The surface covered by this binder was a hollow on a nuclear transport factor 2 family protein from a candidate division KSB1 bacterium. Strands and helices lined it with a mix of aromatic, aliphatic and polar side chains. The 63-residue minibinder met it mainly through its second helix and its C-terminal loop, or tail.

Target sequence: MRRIILFAIIAFMPPSAGPAQMRGQAPSESSPQEQEVHDAFSRFADAYVKADTAVLTSLLADDYVHTNADGGVLDKTRWLAFAQTRHEDLQSGKARIDTYRNDDLRIRVYGNTAVVTGRNTTIGVRDGKAWKMNLRFTNVWVKREGRWQRVAFHDSNAAPQ

Starting binder: MSEEAKKGLELLKEKYPEYGGNPSLYFPIYVGIMKNKISDFTEEEKELVIKFYDENPHILMQN

Folding the sequences together gives this model.
């Protein structure tokens, strides 16, 4: 029977191979379903930063609703049109993203539905103008036919950390 | 926000009421202005819209 001891550096050393952190895993108590959702979320985040609209399209449900921090509401089609604009701006060099970081990530699975909450920090430049944003978000995923897809997203402005 | 930026936002609402009123929803119009692909703004009106986003750059990432 084995336990992984966080930071057992301490320990006394040698046994803390893992002691350290449990790398590559979701927080303790994660289930296989939590790991599936974490993987889908991570794929979405990577595709968002790269403006990979094909991957974003596959990860969004057809009934997706996106609500921006200012209350603006977008369906899947309209949200993907914005993502296509980001793709063009990144390809032309009009924009770049310098930081995209999610913190305080929490995943809760309820059968075939999951809720993901967290904080995002994004920093970039567009048309020579620097910008930054700190947001708290909630997004909802549903598993249909073996695939996790995002069905809803909502964020709000957060205080800087 | 400057009075110029406020006018820029109001112009967007006036010319594109179907977009919903929230500033983040006008991003494609801003990009069309910057790419010189929108002709229903005078040059003065374009400067006002640009001023709005210059003062509110975070809106470009709300989507």
């Amino acid at each position: 029977m084995r336990r992984i001891i966080l930071f057992a550096i301490i320990a006394f050393m040698p046994p803390s191979a893992g002691p350290a952190q449990m790398r590559g895993q979701a927080p303790s108590e994660s289930s296989p379903q939590e790991q599936e959702v974490h993987d889908a979320f991570s794929r979405f985040a990577d595709a968002y930063v790269k403006a990979d609209t094909a991957v974003l399209t596959s990860l969004l449900a057809d009934d997706y609703v996106h609500t921006n921090a200012d209350g603006g509401v977008l369906d899947k089609t309209r949200w993907l049109a914005f993502a296509q604009t980001r793709h063009e701006d990144l390809q032309s060099g009009k924009a770049r993203i310098d930081t995209y970081r999610n913190d305080d990530l929490r995943i809760r699975v309820y059968g075939n539905t999951a809720v993901v909450t967290g904080r995002n920090t994004t920093i970039g430049v567009r048309d020579g103008k620097a910008w930054k944003m700190n947001l708290r978000f909630t997004n909802v995923w549903v598993k249909r036919e073996g695939r996790w897809q995002r069905v809803a997203f909502h964020d709000s402005n957060a205080a800087p950390q | 926000m400057s009075e110029e930026a406020k006018k820029g936002l109001e112009l967007l609402k006036e010319k594109y009421p179907e977009y919903g009123g929230n500033p983040s929803l006008y991003f494609p119009i801003y990009v069309g202005i910057m790419k010189n692909k929108i002709s229903d703004f005078t040059e003065e009106e374009k400067e006002l819209v640009i001023k709005f986003y210059d003062e509110n750059p975070h809106i470009l990432m709300q989507n």

Nothing was tested at the bench; all structures and effects on binding were predicted by a model. Mutations were made only in the binder, and each mutant was compared with its parent, the best design up to that point.

The first mutant was N22L+F27W+M61D. N22, just before the second helix, lay against target D70, G71 and G72. F27, within that helix, touched target F82, T85 and R126, and M61 in the tail rested on target R86 and W131. Once the mutations were introduced, the predicted interaction persisted essentially unaltered, and the parent stayed. L22 kept only target D70, W27 exchanged target R126 for A81, and D61 formed a salt bridge to target R126 and a hydrogen bond to W131. Gains and losses may have cancelled.

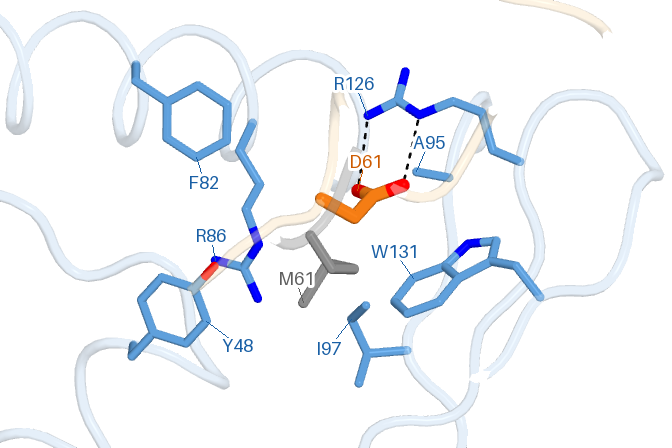
M61D is shown near target R86, R126 and W131, with the old side chain gray, the new one orange and target residues blue. Throughout, dashed lines are the polar contacts of just the one model drawn; the text follows the consensus of the predictions, so the two can differ.

Q62P replaced a tail glutamine that leaned on target N68 and M133. Predicted affinity following this mutation turned out far higher, and the mutant became the parent. The binder shifted its pose, with the proline settling against target H66, L74, W79 and F82 and its backbone hydrogen-bonding to target Y48 and W79. Proline has a compact nonpolar ring and restricts the backbone, so it probably both suited this largely hydrophobic pocket and steadied the tail.

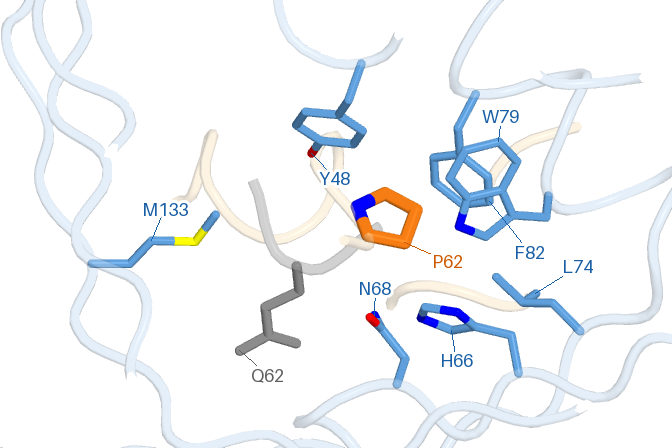
Q62P is shown among target Y48, H66, L74, W79 and F82.

N22V+P62Q+N63Q altered the asparagine beside target D70, the pocket proline, and the terminal N63, which hydrogen-bonded to target W79, Y100 and R150 and touched F153. This binder was a far weaker predicted hit than the parent and was dropped. V22 touched only target D70. Q63 made hydrogen bonds to target Y100, N120 and T122, while Q62 bonded to target N68 but kept only F82 of the proline's partners. The new polar contacts apparently could not make up for the lost packing.

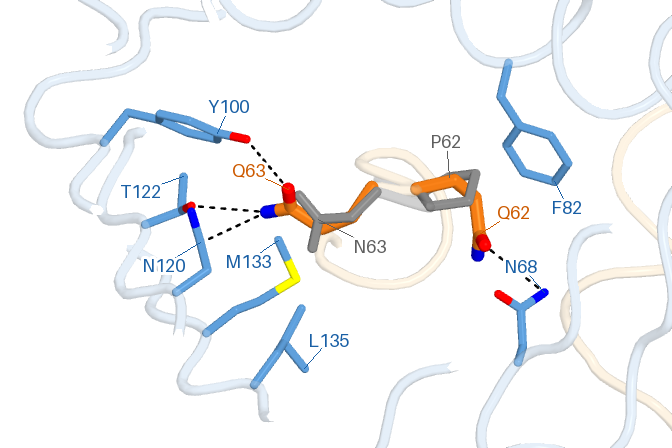
P62Q and N63Q appear with target N68, F82, Y100, N120 and T122.

N22V+P62L+N63V changed the same residues, which faced target D70, the pocket and F153 respectively. Following these mutations, the modelled complex was about equally stable, so the parent remained. L62 kept all the proline's packing partners and its backbone bond to target Y48, and V63 lay against target N120, L135 and F153. Since this mutant and the previous one shared N22V, their difference arose in the tail, plausibly because leucine could fill the pocket much as proline did.

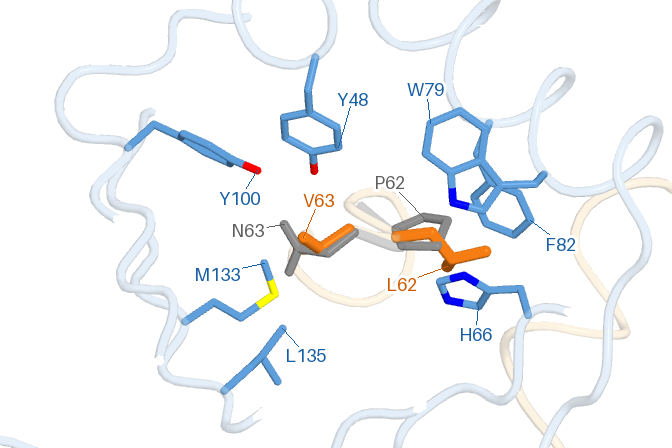
P62L and N63V appear with target Y48, H66, W79, F82 and L135.

In V31L+L60F+M61Y, the original V31 only grazed target T85, L60 rested on target R126, and M61 touched target Y48, R86, I97 and W131. Once these mutations were in place, the predicted interaction strengthened, and all were carried forward. L31 remained peripheral, F60 spanned target T85 and R126, and Y61 lay against target R86, I97 and W131, keeping the backbone bond to Y48. Flat rings often sit well against arginine and tryptophan, a possible explanation, although no single mutation could be credited.

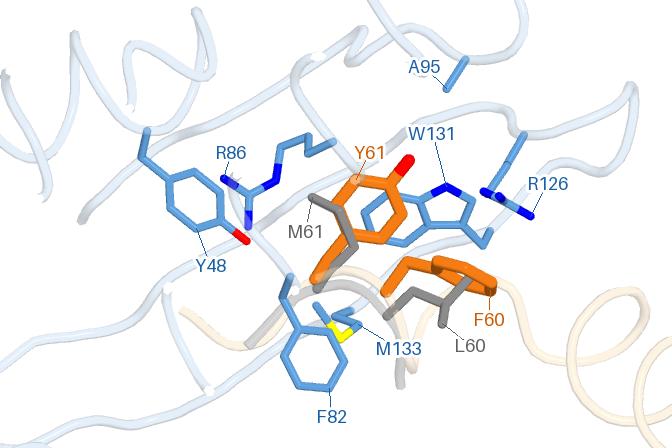
L60F and M61Y are drawn beside target Y48, R86, R126 and W131.

E55W+H58W+Y61T replaced a glutamate that brushed target K129, a histidine on target M133, and the tyrosine against target R86, I97 and W131. Computed affinity turned out far lower, and the mutant was discarded. W55 found no lasting partner, and T61 made only glancing contacts, without the backbone bond to target Y48. W58 took over the tyrosine's packing partners, which suggested that covering the same patch from another position was no substitute for a well-seated residue 61.

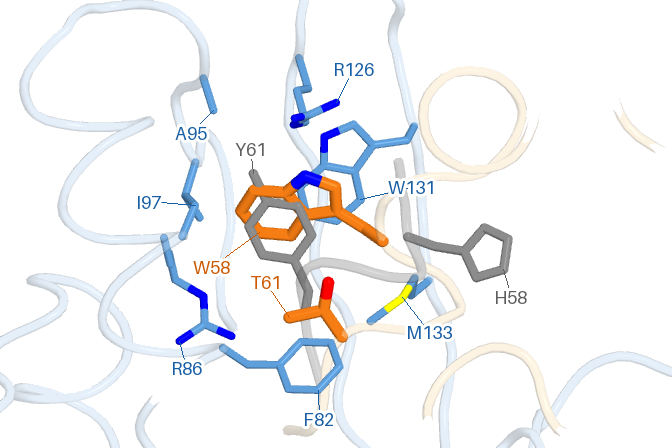
H58W and Y61T are drawn beside target R86, I97, R126 and W131.

Y19K+G20D+P62Q involved Y19, which skimmed target R78, G20, which had no regular contact, and the proline on target H66, L74, W79 and F82. The resulting binder was predicted to be a much weaker hit than the parent and was set aside. K19 put a positive charge near target R78, and D20 stayed unengaged. Q62 bonded to target N68 but lost Y48, H66 and W79. Charge repulsion and a poorer pocket fit could both have contributed.

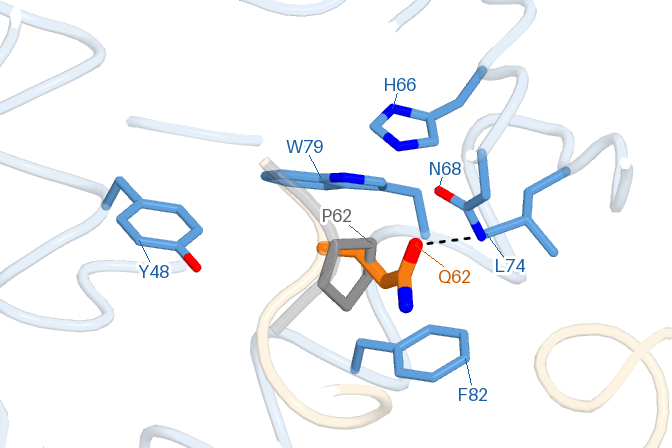
P62Q is shown with target Y48, H66, N68, L74, W79 and F82.

N22K+L25S+P62E changed N22 on target D70 through G72, L25 on target G72 and R78, and the pocket proline. Following these mutations, the modelled complex was far less stable, and the parent was kept. K22 retained the asparagine's neighbours, but S25 hardly reached the target. E62 gave up the pocket contacts, touching target N68 and approaching the negatively charged D155. Trading hydrophobic packing for like charges in close quarters was a likely cost.

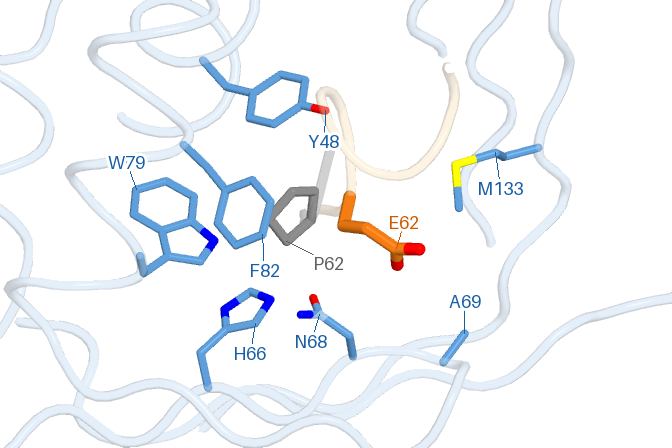
P62E is shown with target Y48, H66, N68, W79 and F82.

N22L+H58E+N63Q again replaced the asparagine on target D70 through G72, along with H58 on target M133 and N63, which touched target F153 and bonded through its backbone to R150. With these mutations introduced, the predicted interaction strengthened, giving a new parent. L22 made only faint contact, and E58 stayed on target M133. Q63 kept the old contacts and added hydrogen bonds to target Y48 and Y100. Its longer reach was one candidate explanation, but this mutant could not separate the three changes.

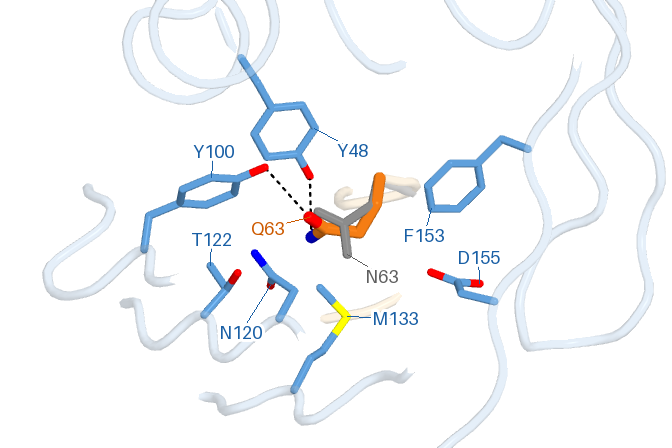
N63Q appears among target Y48, Y100, N120 and F153.

Q63A, on its own, removed the side chain that hydrogen-bonded to target Y48 and Y100. Predicted affinity turned out about unchanged, and the parent kept its glutamine. A63 still touched target F153 and made the backbone bond to R150. The side-chain hydrogen bonds therefore seemed to add little, perhaps because polar groups must give up bonds to water to form them. This cast doubt on them as the source of the preceding gain.

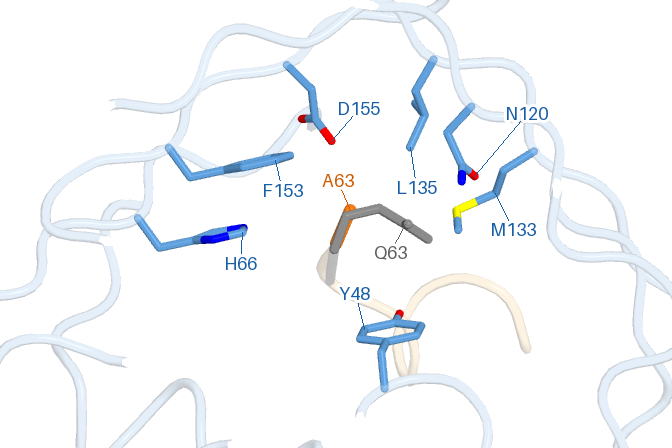
Q63A appears among target Y48, N120, L135 and F153.

P57I+F60Q+P62N replaced P57 on target R126, K129 and W131, F60 on target T85 and R126, and P62 on target H66, L74 and F82. This binder was a far weaker computed hit than the parent and went no further. I57 preserved its predecessor's contacts, but Q60 merely skimmed the surface, and N62 bonded to target N68 while losing Y48, H66 and L74. Binder Q63 also lost its bond to target R150. The two amides probably left the tail poorly seated.

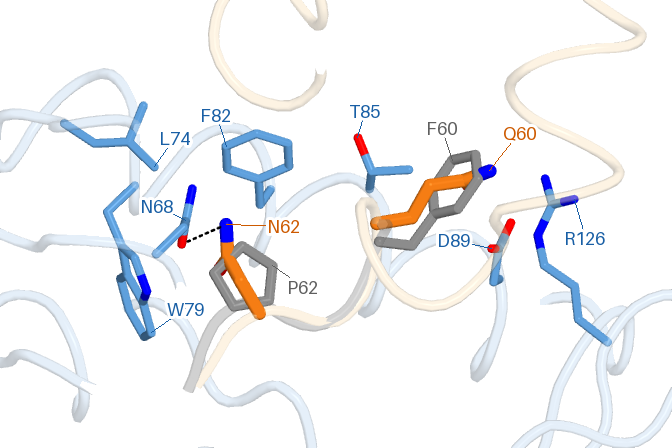
F60Q and P62N are drawn with target N68, L74, F82, T85 and R126.

L22M+F27Y+D54L lay outside the tail. L22 brushed target D70 through G72, F27 rested on target F82 and T85, and D54 sat near the like charge of target D127. Following these mutations, the modelled complex was much less stable, so none was kept. Yet M22 sat more firmly on its neighbours, Y27 hydrogen-bonded to target T85, and L54 touched target D127 without the repulsion. Binder S24 lost contact with target N68, but the contacts did not explain so large a drop.

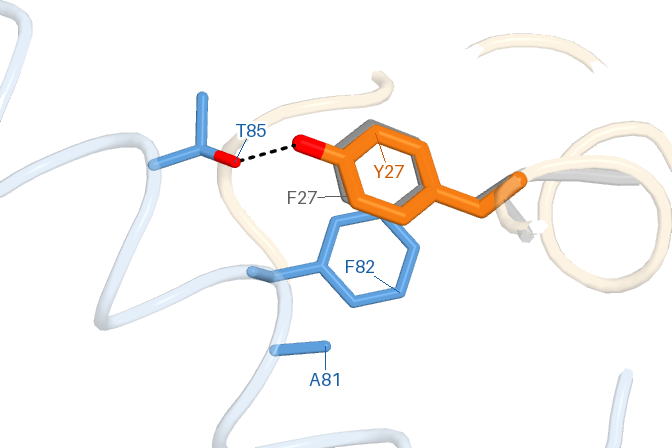
F27Y is drawn with target A81, F82 and T85.

P57V+P62I+Q63L changed the proline on target R126, K129 and W131, the pocket proline, and the glutamine bonded to target Y48 and Y100. Once they were introduced, the predicted interaction weakened, and the parent stood. V57 lost target K129, I62 traded target H66 and L74 for N68 and W79, and L63 packed broadly, reaching target M133 and L135. Hydrophobicity alone seemed insufficient. Isoleucine branches close to the backbone and may have fitted less well than proline or leucine, though the other mutations could also have been responsible.

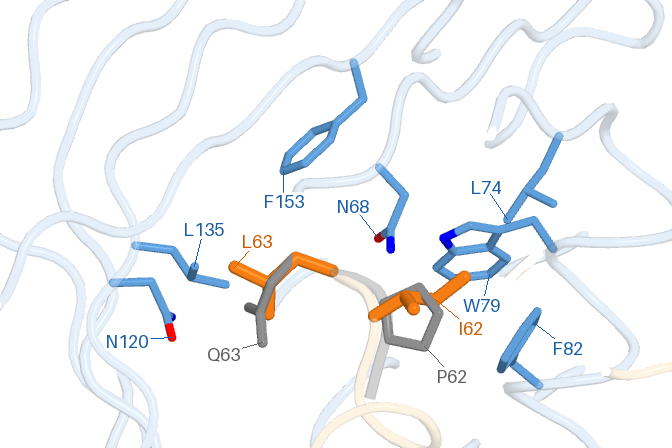
P62I and Q63L are shown near target N68, W79, F82, L135 and F153.

D54G alone removed the aspartate near target D127. Expected affinity following this mutation turned out much the same, and the parent was retained. G54 only grazed target K129. The neighbouring negative charges apparently cost little, or any relief was offset by placing flexible glycine in a helix.

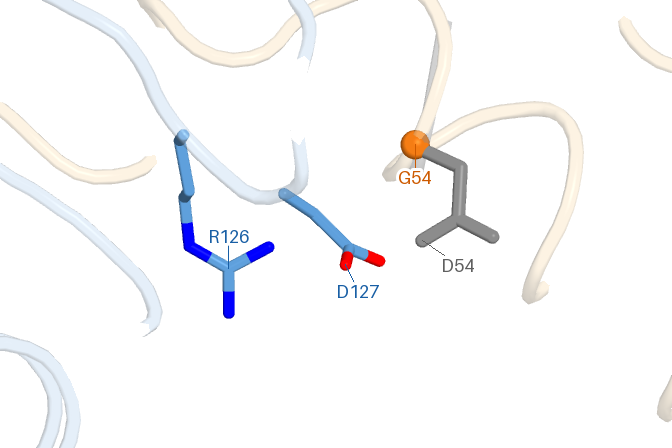
D54G is shown near target R126 and D127.

In S24N+P28E+Y61L, the original S24 touched target N68 and hydrogen-bonded to D70, P28 rested on target R78, and Y61 lay against target R86, I97, W131 and M133. This binder was a far weaker predicted hit than the parent and was not taken up. E28 gained a salt bridge to target R78, but N24 lost the bonds to target D70, and L61 no longer reached target R86 or I97. Either loss might have outweighed the new charge pair.

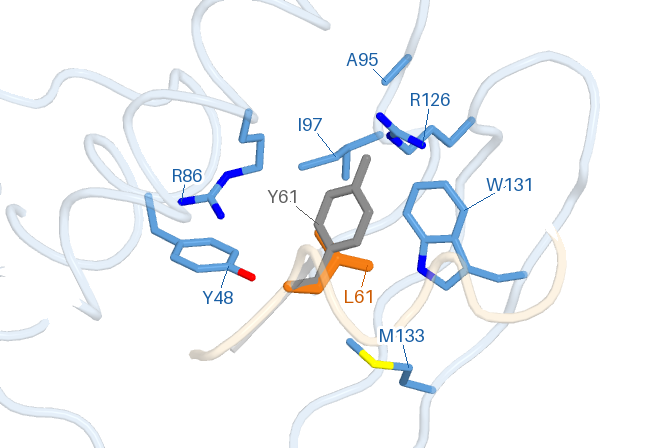
Y61L appears beside target R86, I97, W131 and M133.

P62Q by itself replaced the proline that lay on target H66, L74 and F82 and bonded through its backbone to Y48. Following this mutation, the modelled complex was far less stable, and the proline stayed. Q62 hydrogen-bonded to target H66 and N68 and still touched L74 and F82, but the bond to Y48 was gone. This isolated the importance of position 62, where nonpolar fit and backbone placement probably mattered more than side-chain hydrogen bonds.

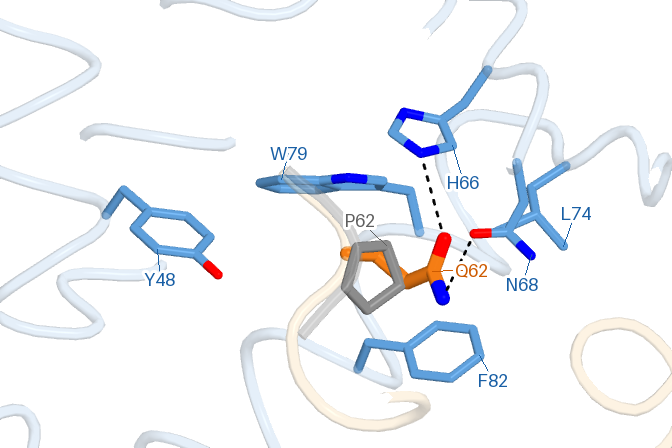
P62Q appears beside target Y48, H66, N68, L74 and F82.

The best design overall carried N22L+V31L+H58E+L60F+M61Y+Q62P+N63Q. It was predicted to bind far better than the starting binder, with a confidently modelled interface.

Final binder: MSEEAKKGLELLKEKYPEYGGLPSLYFPIYLGIMKNKISDFTEEEKELVIKFYDENPEIFYPQ

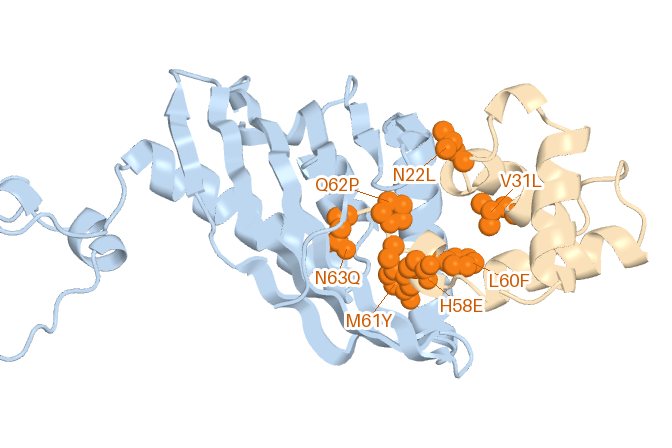
The whole final complex is shown with the target pale blue, the binder pale orange and side chains that differ from the start as orange spheres.

Above all, the predictions favored a well-seated tail. At binder position 62, they preferred proline against target H66, L74 and F82, with the backbone bonded to Y48. Leucine was tolerated in one combination, isoleucine appeared in a poorer one, and every mutant that placed glutamine, asparagine or glutamate there fared far worse. Aromatic residues at binder positions 60 and 61, covering target T85, R126, R86, I97 and W131, were also favored, though only in combined mutations. At position 63, alanine served about as well as glutamine, both touching target F153 and bonding through the backbone to R150.

Outside the tail, the favored design kept binder S24 bonded to target D70 and binder F27 on target F82 and T85, although neither was tested alone. The predictions argued against polar or charged side chains in the pocket, and against giving up close packing or backbone hydrogen bonds in exchange for extra side-chain hydrogen bonds.